The target is an acyl carrier protein from Actinomycetes: PAAISGQGASALHTRLRDLSRGERHRALLQTVRAEAAAVLGHPSAEFVEPERAFRELGFDSATAIEMRNRLNASTGLRLSTTLIFDYPNALVLAEHLHDELFGPDELDDDARIRQALAEISPARLRAAGLLDALLRLADGTGDDAEPTAGEPDGTDLDGLDEDDLIRLALDSSR

The starting design is a 68-residue minibinder: SEEEEAEDRLGADLLDLLWAVREGGTEEQAEDLIRRLREAQRRFPGYRERFAELIDAAERALREIRAR

Folding the sequences together gives this model.
């Protein structure tokens, strides 16, 4: 891969790139909490409650600037002088860092995927031939361990031709 | 460097003003801060981007005050 796409100042970006949004947020939150603790002289991130305002934790203008400078160094970003004023606790600041590192509109692929899966009925998944594969992925085991229990009545097909649904499911280019 | 430290001290001083205005300032005080920041921006073009950030933050604080 080209060095341009992997930017050296984005080592944190590279480590987090393949994680889900939720995992990225948790990692960024921990980074923010650790840096805030260091700025305040605390031994660990657990002293920085995620929703407690930095001002309540003892930040002043000097420590706010130091925090911004430390985050610039660890993220490779050029964060605003007003960072701590605009994002007053670790939770909100971590969300802002996520948007800066991965774009304001990654579209939150995890949420979109979860919403889509919630809207697809099991009957549609079965008709498309995807249900067993999905269940295997969810279990992390082969399908051999699960009974082939019949589906509830009335959930098989809702009028679509099985061949059409199979073709749609096999069109992985979508 | 001495320039980075001076810029950080200026930033800290202006953050103190922003917090004072947002936490207990009047609409008039916020408007005055914005006016002064715009004048400083015009007078010190090398710091234009820094002042723009501070002006944006002060305008947000003014909107919060007006919404009270």

The site includes the target's nonpolar I65, I84 and F85, its polar S61, N69, T81 and T82, and its charged R55, D60 and R68. The binder meets it with helices 1 and 3. All structures and effects here are computed, not measured, with each effect coming from a comparison of predicted interfaces. Every swap is made in the binder, and each mutant is judged against the working design, the best one so far.

## Mutant 1: D8E

Suppose D8E were present. Would the predicted binder be a poorer one?

Result: Yes, a poorer one. D8, on helix 1, rests against the target's I65 and hydrogen-bonds to its N69. Glutamate keeps the charge but holds neither contact, and the binder shifts, with L15 trading the target's T82 for F85. One extra carbon probably carries the polar tip past its partner. D8 stays.

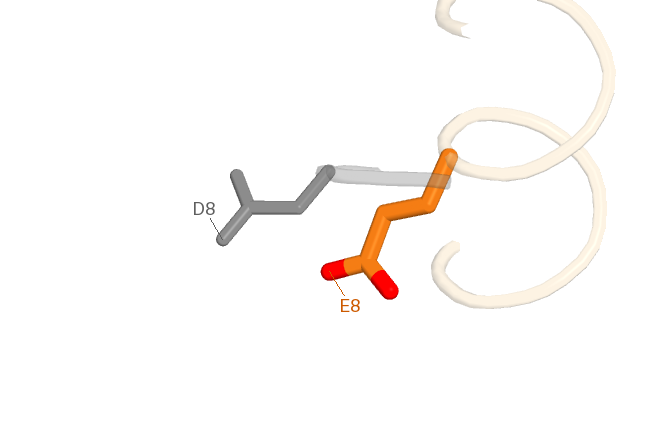
D8E, with the old binder laid onto the new pose and no target residue near enough to draw; close-ups show old side chains in gray, new ones in orange and target residues in blue. Throughout, dashed lines are the polar contacts of just the one model drawn; the text counts only contacts that most of the models share.

## Mutant 2: D8N and V21K

Do D8N and V21K bring about stronger predicted binding than the working design's?

Result: Yes, stronger. Asparagine, about the size of aspartate but neutral, keeps the contacts with the target's I65 and N69. Position 21, also on helix 1, has no lasting target contact as valine or lysine. Elsewhere, the binder's E7 gains a salt bridge to the target's R68 and L14 meets T82, while R22 and E23 let go of F85 and R55. Neither swap can be credited alone, and both enter the working design.

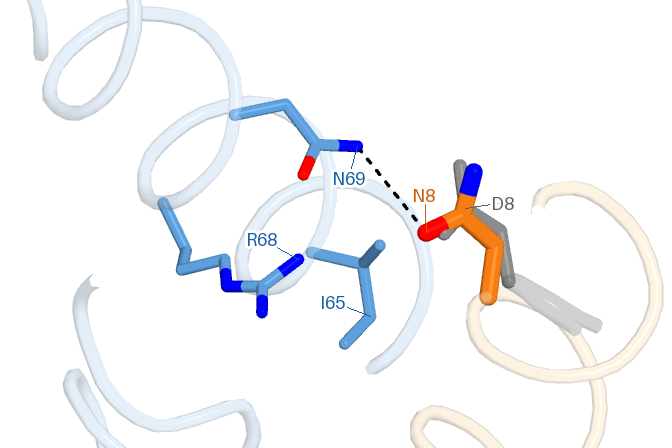
D8N with the target's I65, R68 and N69.

## Mutant 3: E7K

What is the predicted effect of E7K on binding?

Result: Negative, and strongly so. The salt bridge from helix 1 to the target's R68 gives way to two positive charges side by side. Lysine does hydrogen-bond to the target's T81, but that seems poor compensation for turning attraction into repulsion. E7 stays.

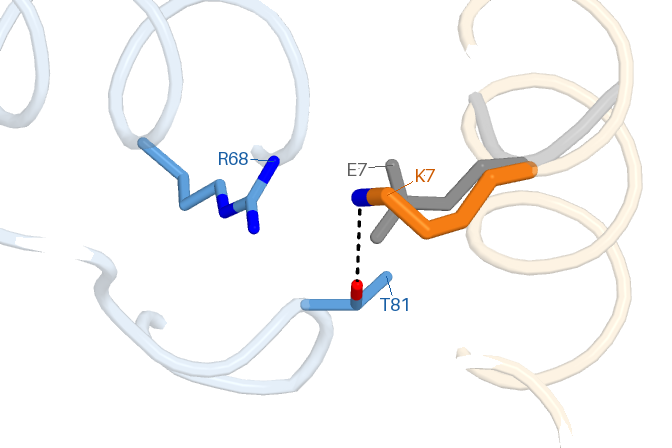
E7K with the target's R68 and T81.

## Mutant 4: L15Y

With L15Y, is modelled binding tightened or loosened?

Result: Loosened, by the look of it. L15, midway along helix 1, nestles among the target's S61, I65 and T82. Tyrosine keeps these neighbors, reaches A64, T81, I84 and F85, and hydrogen-bonds to the target's backbone from T81 to I84. The binder's W19, though, loses touch with S61. The longer contact list does not explain the decline; perhaps the ring crowds a space that leucine fits. L15 stays.

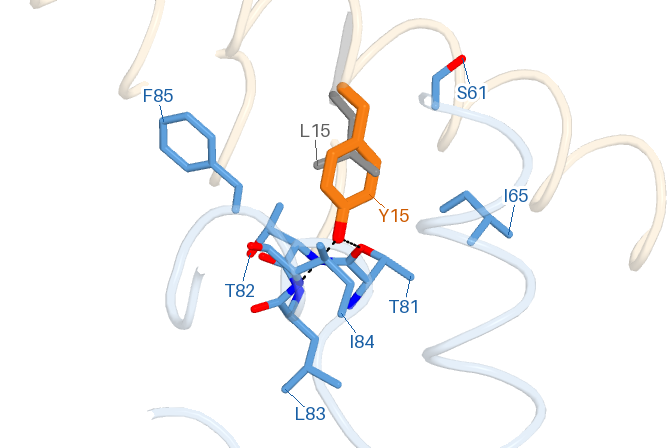
L15Y with the target's S61, I65 and T81 through F85.

## Mutant 5: E7N and W19M

At a best estimate, do E7N and W19M strengthen, weaken or preserve binding?

Result: They weaken it greatly, by this prediction. The mutant cannot be placed reliably on the target, so its contacts are unknown. Asparagine lacks the charge that E7 offers the target's R68. Methionine lacks the broad ring that W19, farther along helix 1, spreads across the target's R55, D60, S61, I84 and F85. Either loss could be responsible, and neither swap is kept.

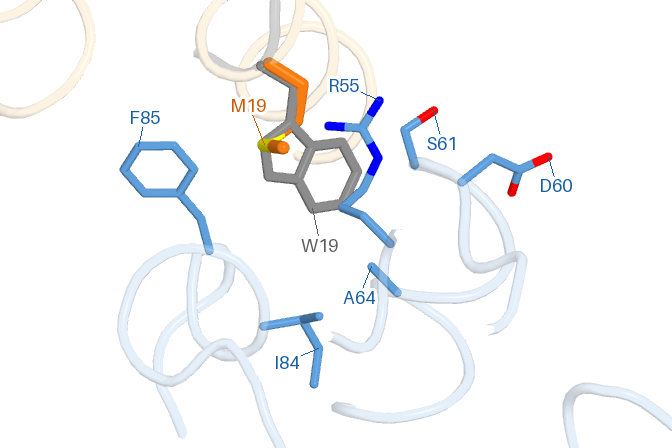
W19M laid onto the earlier design's pose, with the target's R55, D60, S61, A64, I84 and F85.

## Mutant 6: N8K and R50F

Suppose the binder carried N8K and R50F. Would we expect it to bind more poorly?

Result: Yes, far more poorly. Again no trustworthy pose emerges. N8K puts a long, positive side chain where a short one met the target's I65 and N69, near its positive R68. R50F, on helix 3, removes a like charge near the target's R68 and R78, but also replaces a residue that leaned on R78. The blame cannot be divided, and both are dropped.

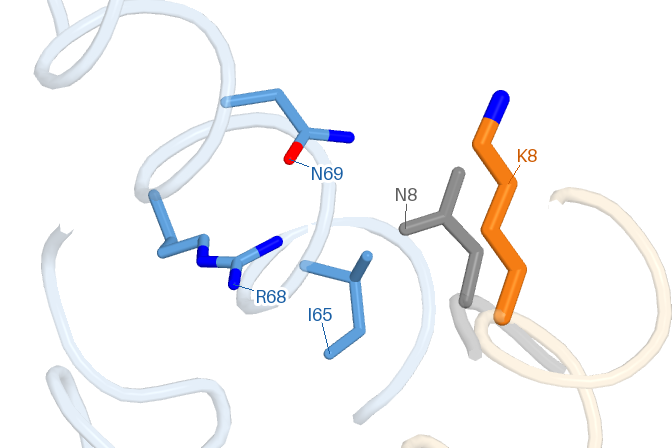
N8K with the target's I65, R68 and N69.

## Mutant 7: A12E and W19N

Is the binder with A12E and W19N predicted to hold more strongly than the working design?

Result: No, predicted binding weakens sharply. On helix 1, A12 touches the target's S61, and glutamate extends that to A62 and I65. Asparagine at 19 trades tryptophan's wide footprint for a hydrogen bond to the target's R55, and the pose shifts. Losing the ring is a plausible cause, though a charge beside nonpolar I65 could also hurt. Neither is kept.

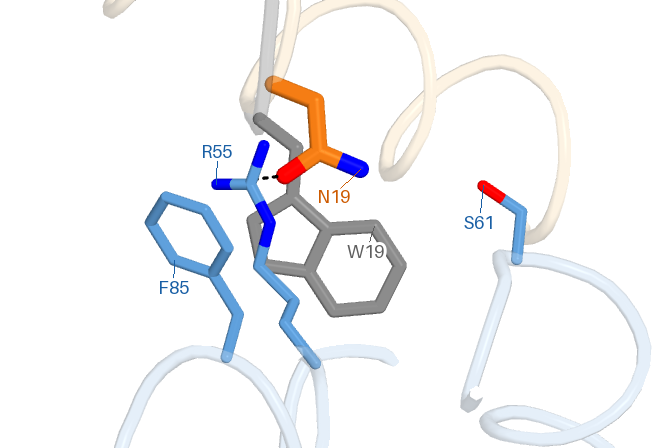
W19N with the target's R55, S61 and F85, the old binder laid onto the new pose.

## Mutant 8: G11S

What is the computed effect of G11S on binding?

Result: Negative. G11, on helix 1, only grazes the target's I65 and T81. Serine presses against I65, while the binder's R50 loses its contact with the target's R78. There may be little room here, especially for a hydroxyl facing a nonpolar neighbor. G11 stays.

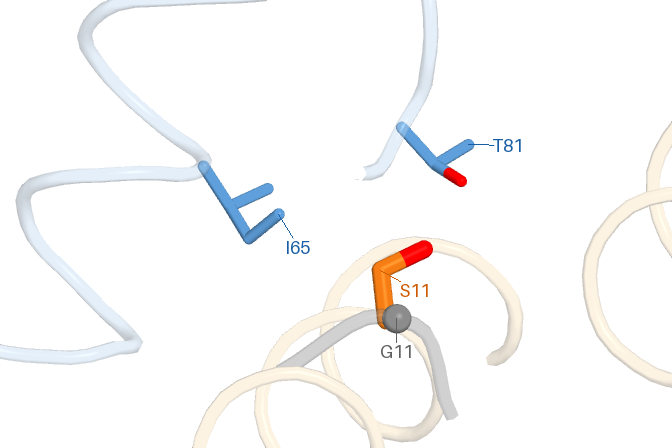
G11S with the target's I65 and T81.

## Mutant 9: L18Q

Does L18Q tighten or loosen binding in the model?

Result: It appears to loosen it. L18, on helix 1, lies against the target's T82 and F85, and glutamine keeps only F85. The binder's E7 picks up T81, but N8 loses its hydrogen bond to N69, W19 leaves S61 and L54 leaves T81. A polar amide is probably a poor substitute for leucine's compact, greasy end. L18 stays.

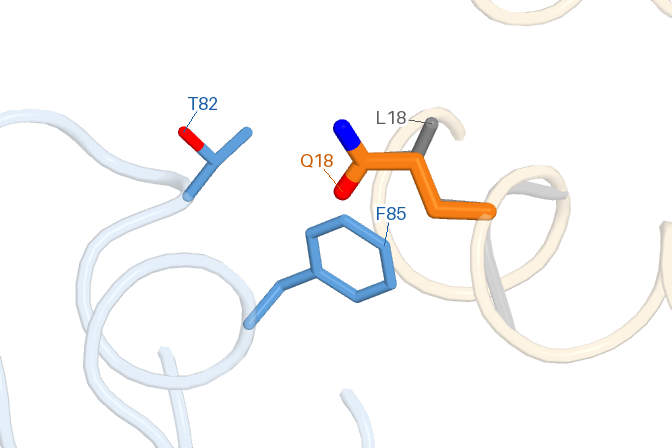
L18Q with the target's T82 and F85.

## Mutant 10: G25A

Is G25A estimated to strengthen, weaken or preserve binding?

Result: It strengthens it, by this estimate. Position 25 sits in the loop after helix 1 and makes no persistent target contact before or after, so the contacts offer no explanation. Alanine allows fewer backbone shapes than glycine and might steady the loop. G25A joins the working design.

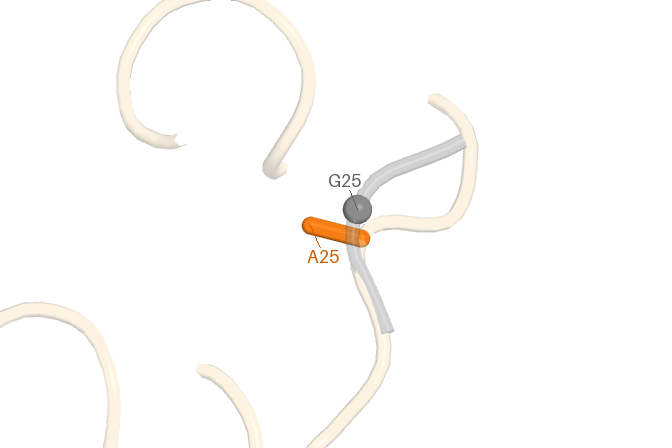
G25A, with no target residue near enough to draw.

## Mutant 11: Y47D

Suppose Y47D were made. Would the model see a poorer binder?

Result: Yes, a much poorer one. Neither tyrosine nor aspartate at this loop position before helix 3 holds on to the target, so the cause is not visible in the contacts. The ring may support the binder's own fold in a way that a small, charged residue cannot. Y47 stays.

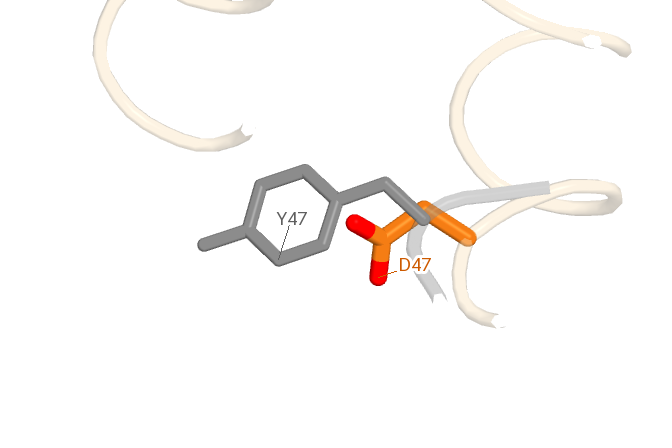
Y47D, with no target residue in range.

## Mutant 12: E49Q

Does E49Q lead to stronger computed binding than the working design's?

Result: No, computed binding is about the same. This helix 3 position has no stable target contact with either residue, and its charge seems to matter little. With nothing gained, E49 stays.

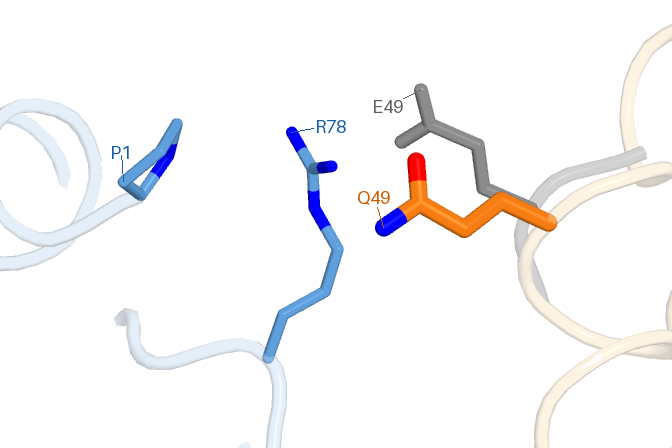
E49Q with the target's P1 and R78.

## Mutant 13: L18F

How is L18F expected to affect binding?

Result: Negatively, by a wide margin. Phenylalanine touches the target's T82 and F85 just as leucine does, so the list of partners does not account for the drop. Taken with L18Q, this suggests that the position needs leucine's size and shape as well as its nonpolar character. L18 stays.

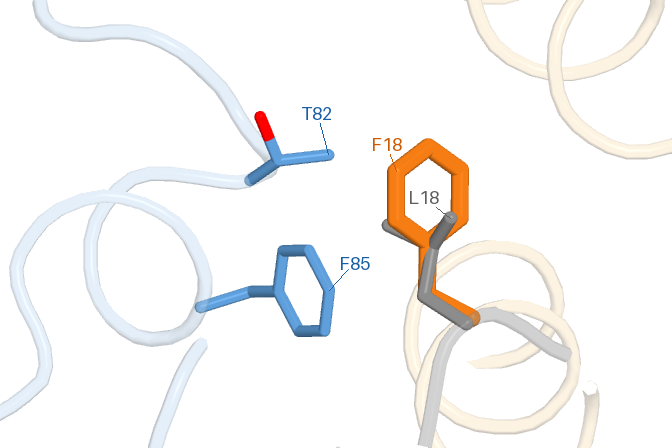
L18F with the target's T82 and F85.

## Mutant 14: E7Y and L18Y

With E7Y and L18Y, is the predicted hold tighter or looser?

Result: Much looser, it seems. Tyrosine at 7 lies against the target's R68 and hydrogen-bonds to it and to T81, but gives up the salt bridge. Tyrosine at 18 still meets T82 and F85. The outcome fits the earlier losses from removing the acid at 7 or putting a ring at 18, without separating them. Both are dropped.

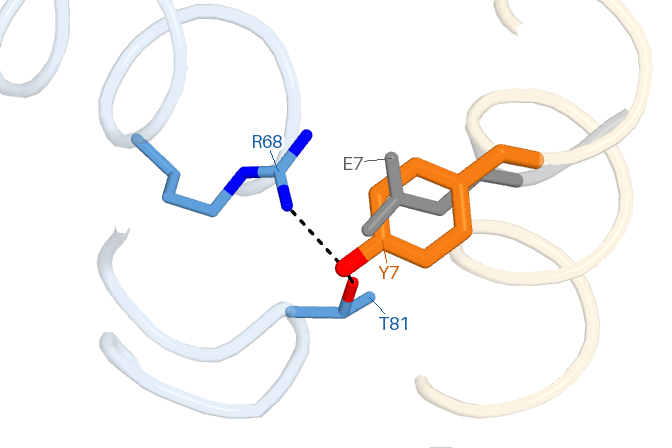
E7Y with the target's R68 and T81.

## Mutant 15: F51Y

What is the best estimate for F51Y: is binding strengthened, weakened or preserved?

Result: Strengthened, by this prediction. Position 51, on helix 3, has no regular target contact with either ring, but the pose shifts. The binder's W19 settles against the target's I84, R22 against F85 and E23 against R55. The binder's R50 also moves away from the like-charged R68 and R78. The added hydroxyl presumably acts indirectly, by changing how the helices sit. F51Y joins the working design.

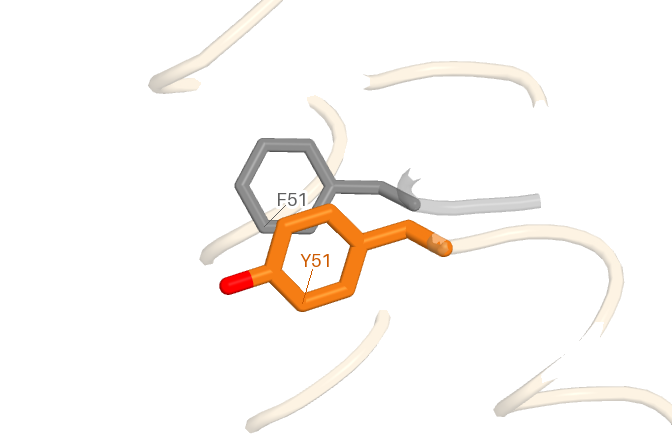
F51Y, with the old binder laid onto the new pose and no target residue close enough to draw.

## Mutant 16: N8I

Suppose N8I were present. Would predicted binding suffer?

Result: Yes, it would. Isoleucine still touches the target's I65, but its side chain cannot hydrogen-bond to N69. The pose shifts, E7 loses its salt bridge to R68, and W19 slips off S61 and I84. As with D8E, the likely lesson is that position 8 needs a polar group at just the right reach. N8 stays.

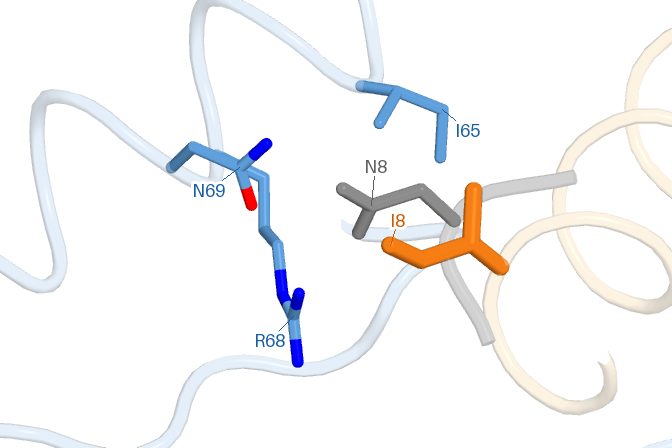
N8I with the target's I65, R68 and N69.

## What this target wants

The best design overall carries D8N, V21K, G25A and F51Y: SEEEEAENRLGADLLDLLWAKREGATEEQAEDLIRRLREAQRRFPGYRERYAELIDAAERALREIRAR

It is predicted to bind far better than the starting design, and its interface is modelled with confidence.

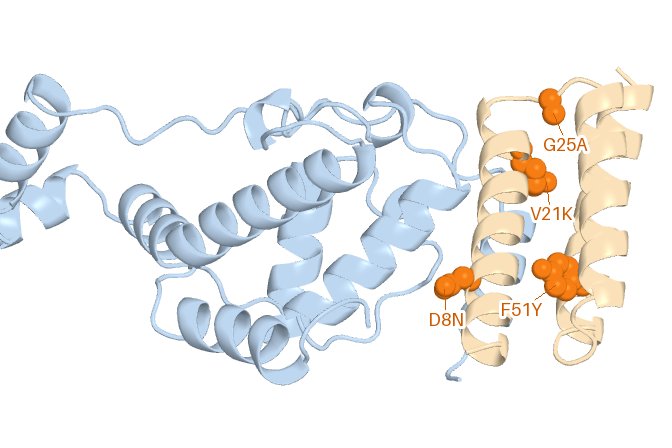
The final complex, with the target in pale blue, the binder in pale orange and the side chains that differ from the start as orange spheres.

The predictions favor an interface carried by helix 1. At one end, they favor the binder's acidic E7 facing the target's R68, and a short polar residue at 8 against I65 and N69. In the middle, they favor glycine at 11 and leucines at 15 and 18, covering I65, T82 and F85. Farther along, the binder's W19 spans the target's R55, D60, S61, I84 and F85, although it was only ever replaced alongside another swap. The binder's D16 and E23, never varied, add a hydrogen bond to S61 and a salt bridge to R55.

Away from the contact surface, the predictions favor alanine at 25 and tyrosines at 47 and 51, perhaps for their effect on the binder's shape. They argue against a positive charge at 7, a longer or nonpolar side chain at 8, rings at 15 or 18, and a polar residue at 18. On this target, a side chain that fits tends to fare better in the models than a larger one that touches more.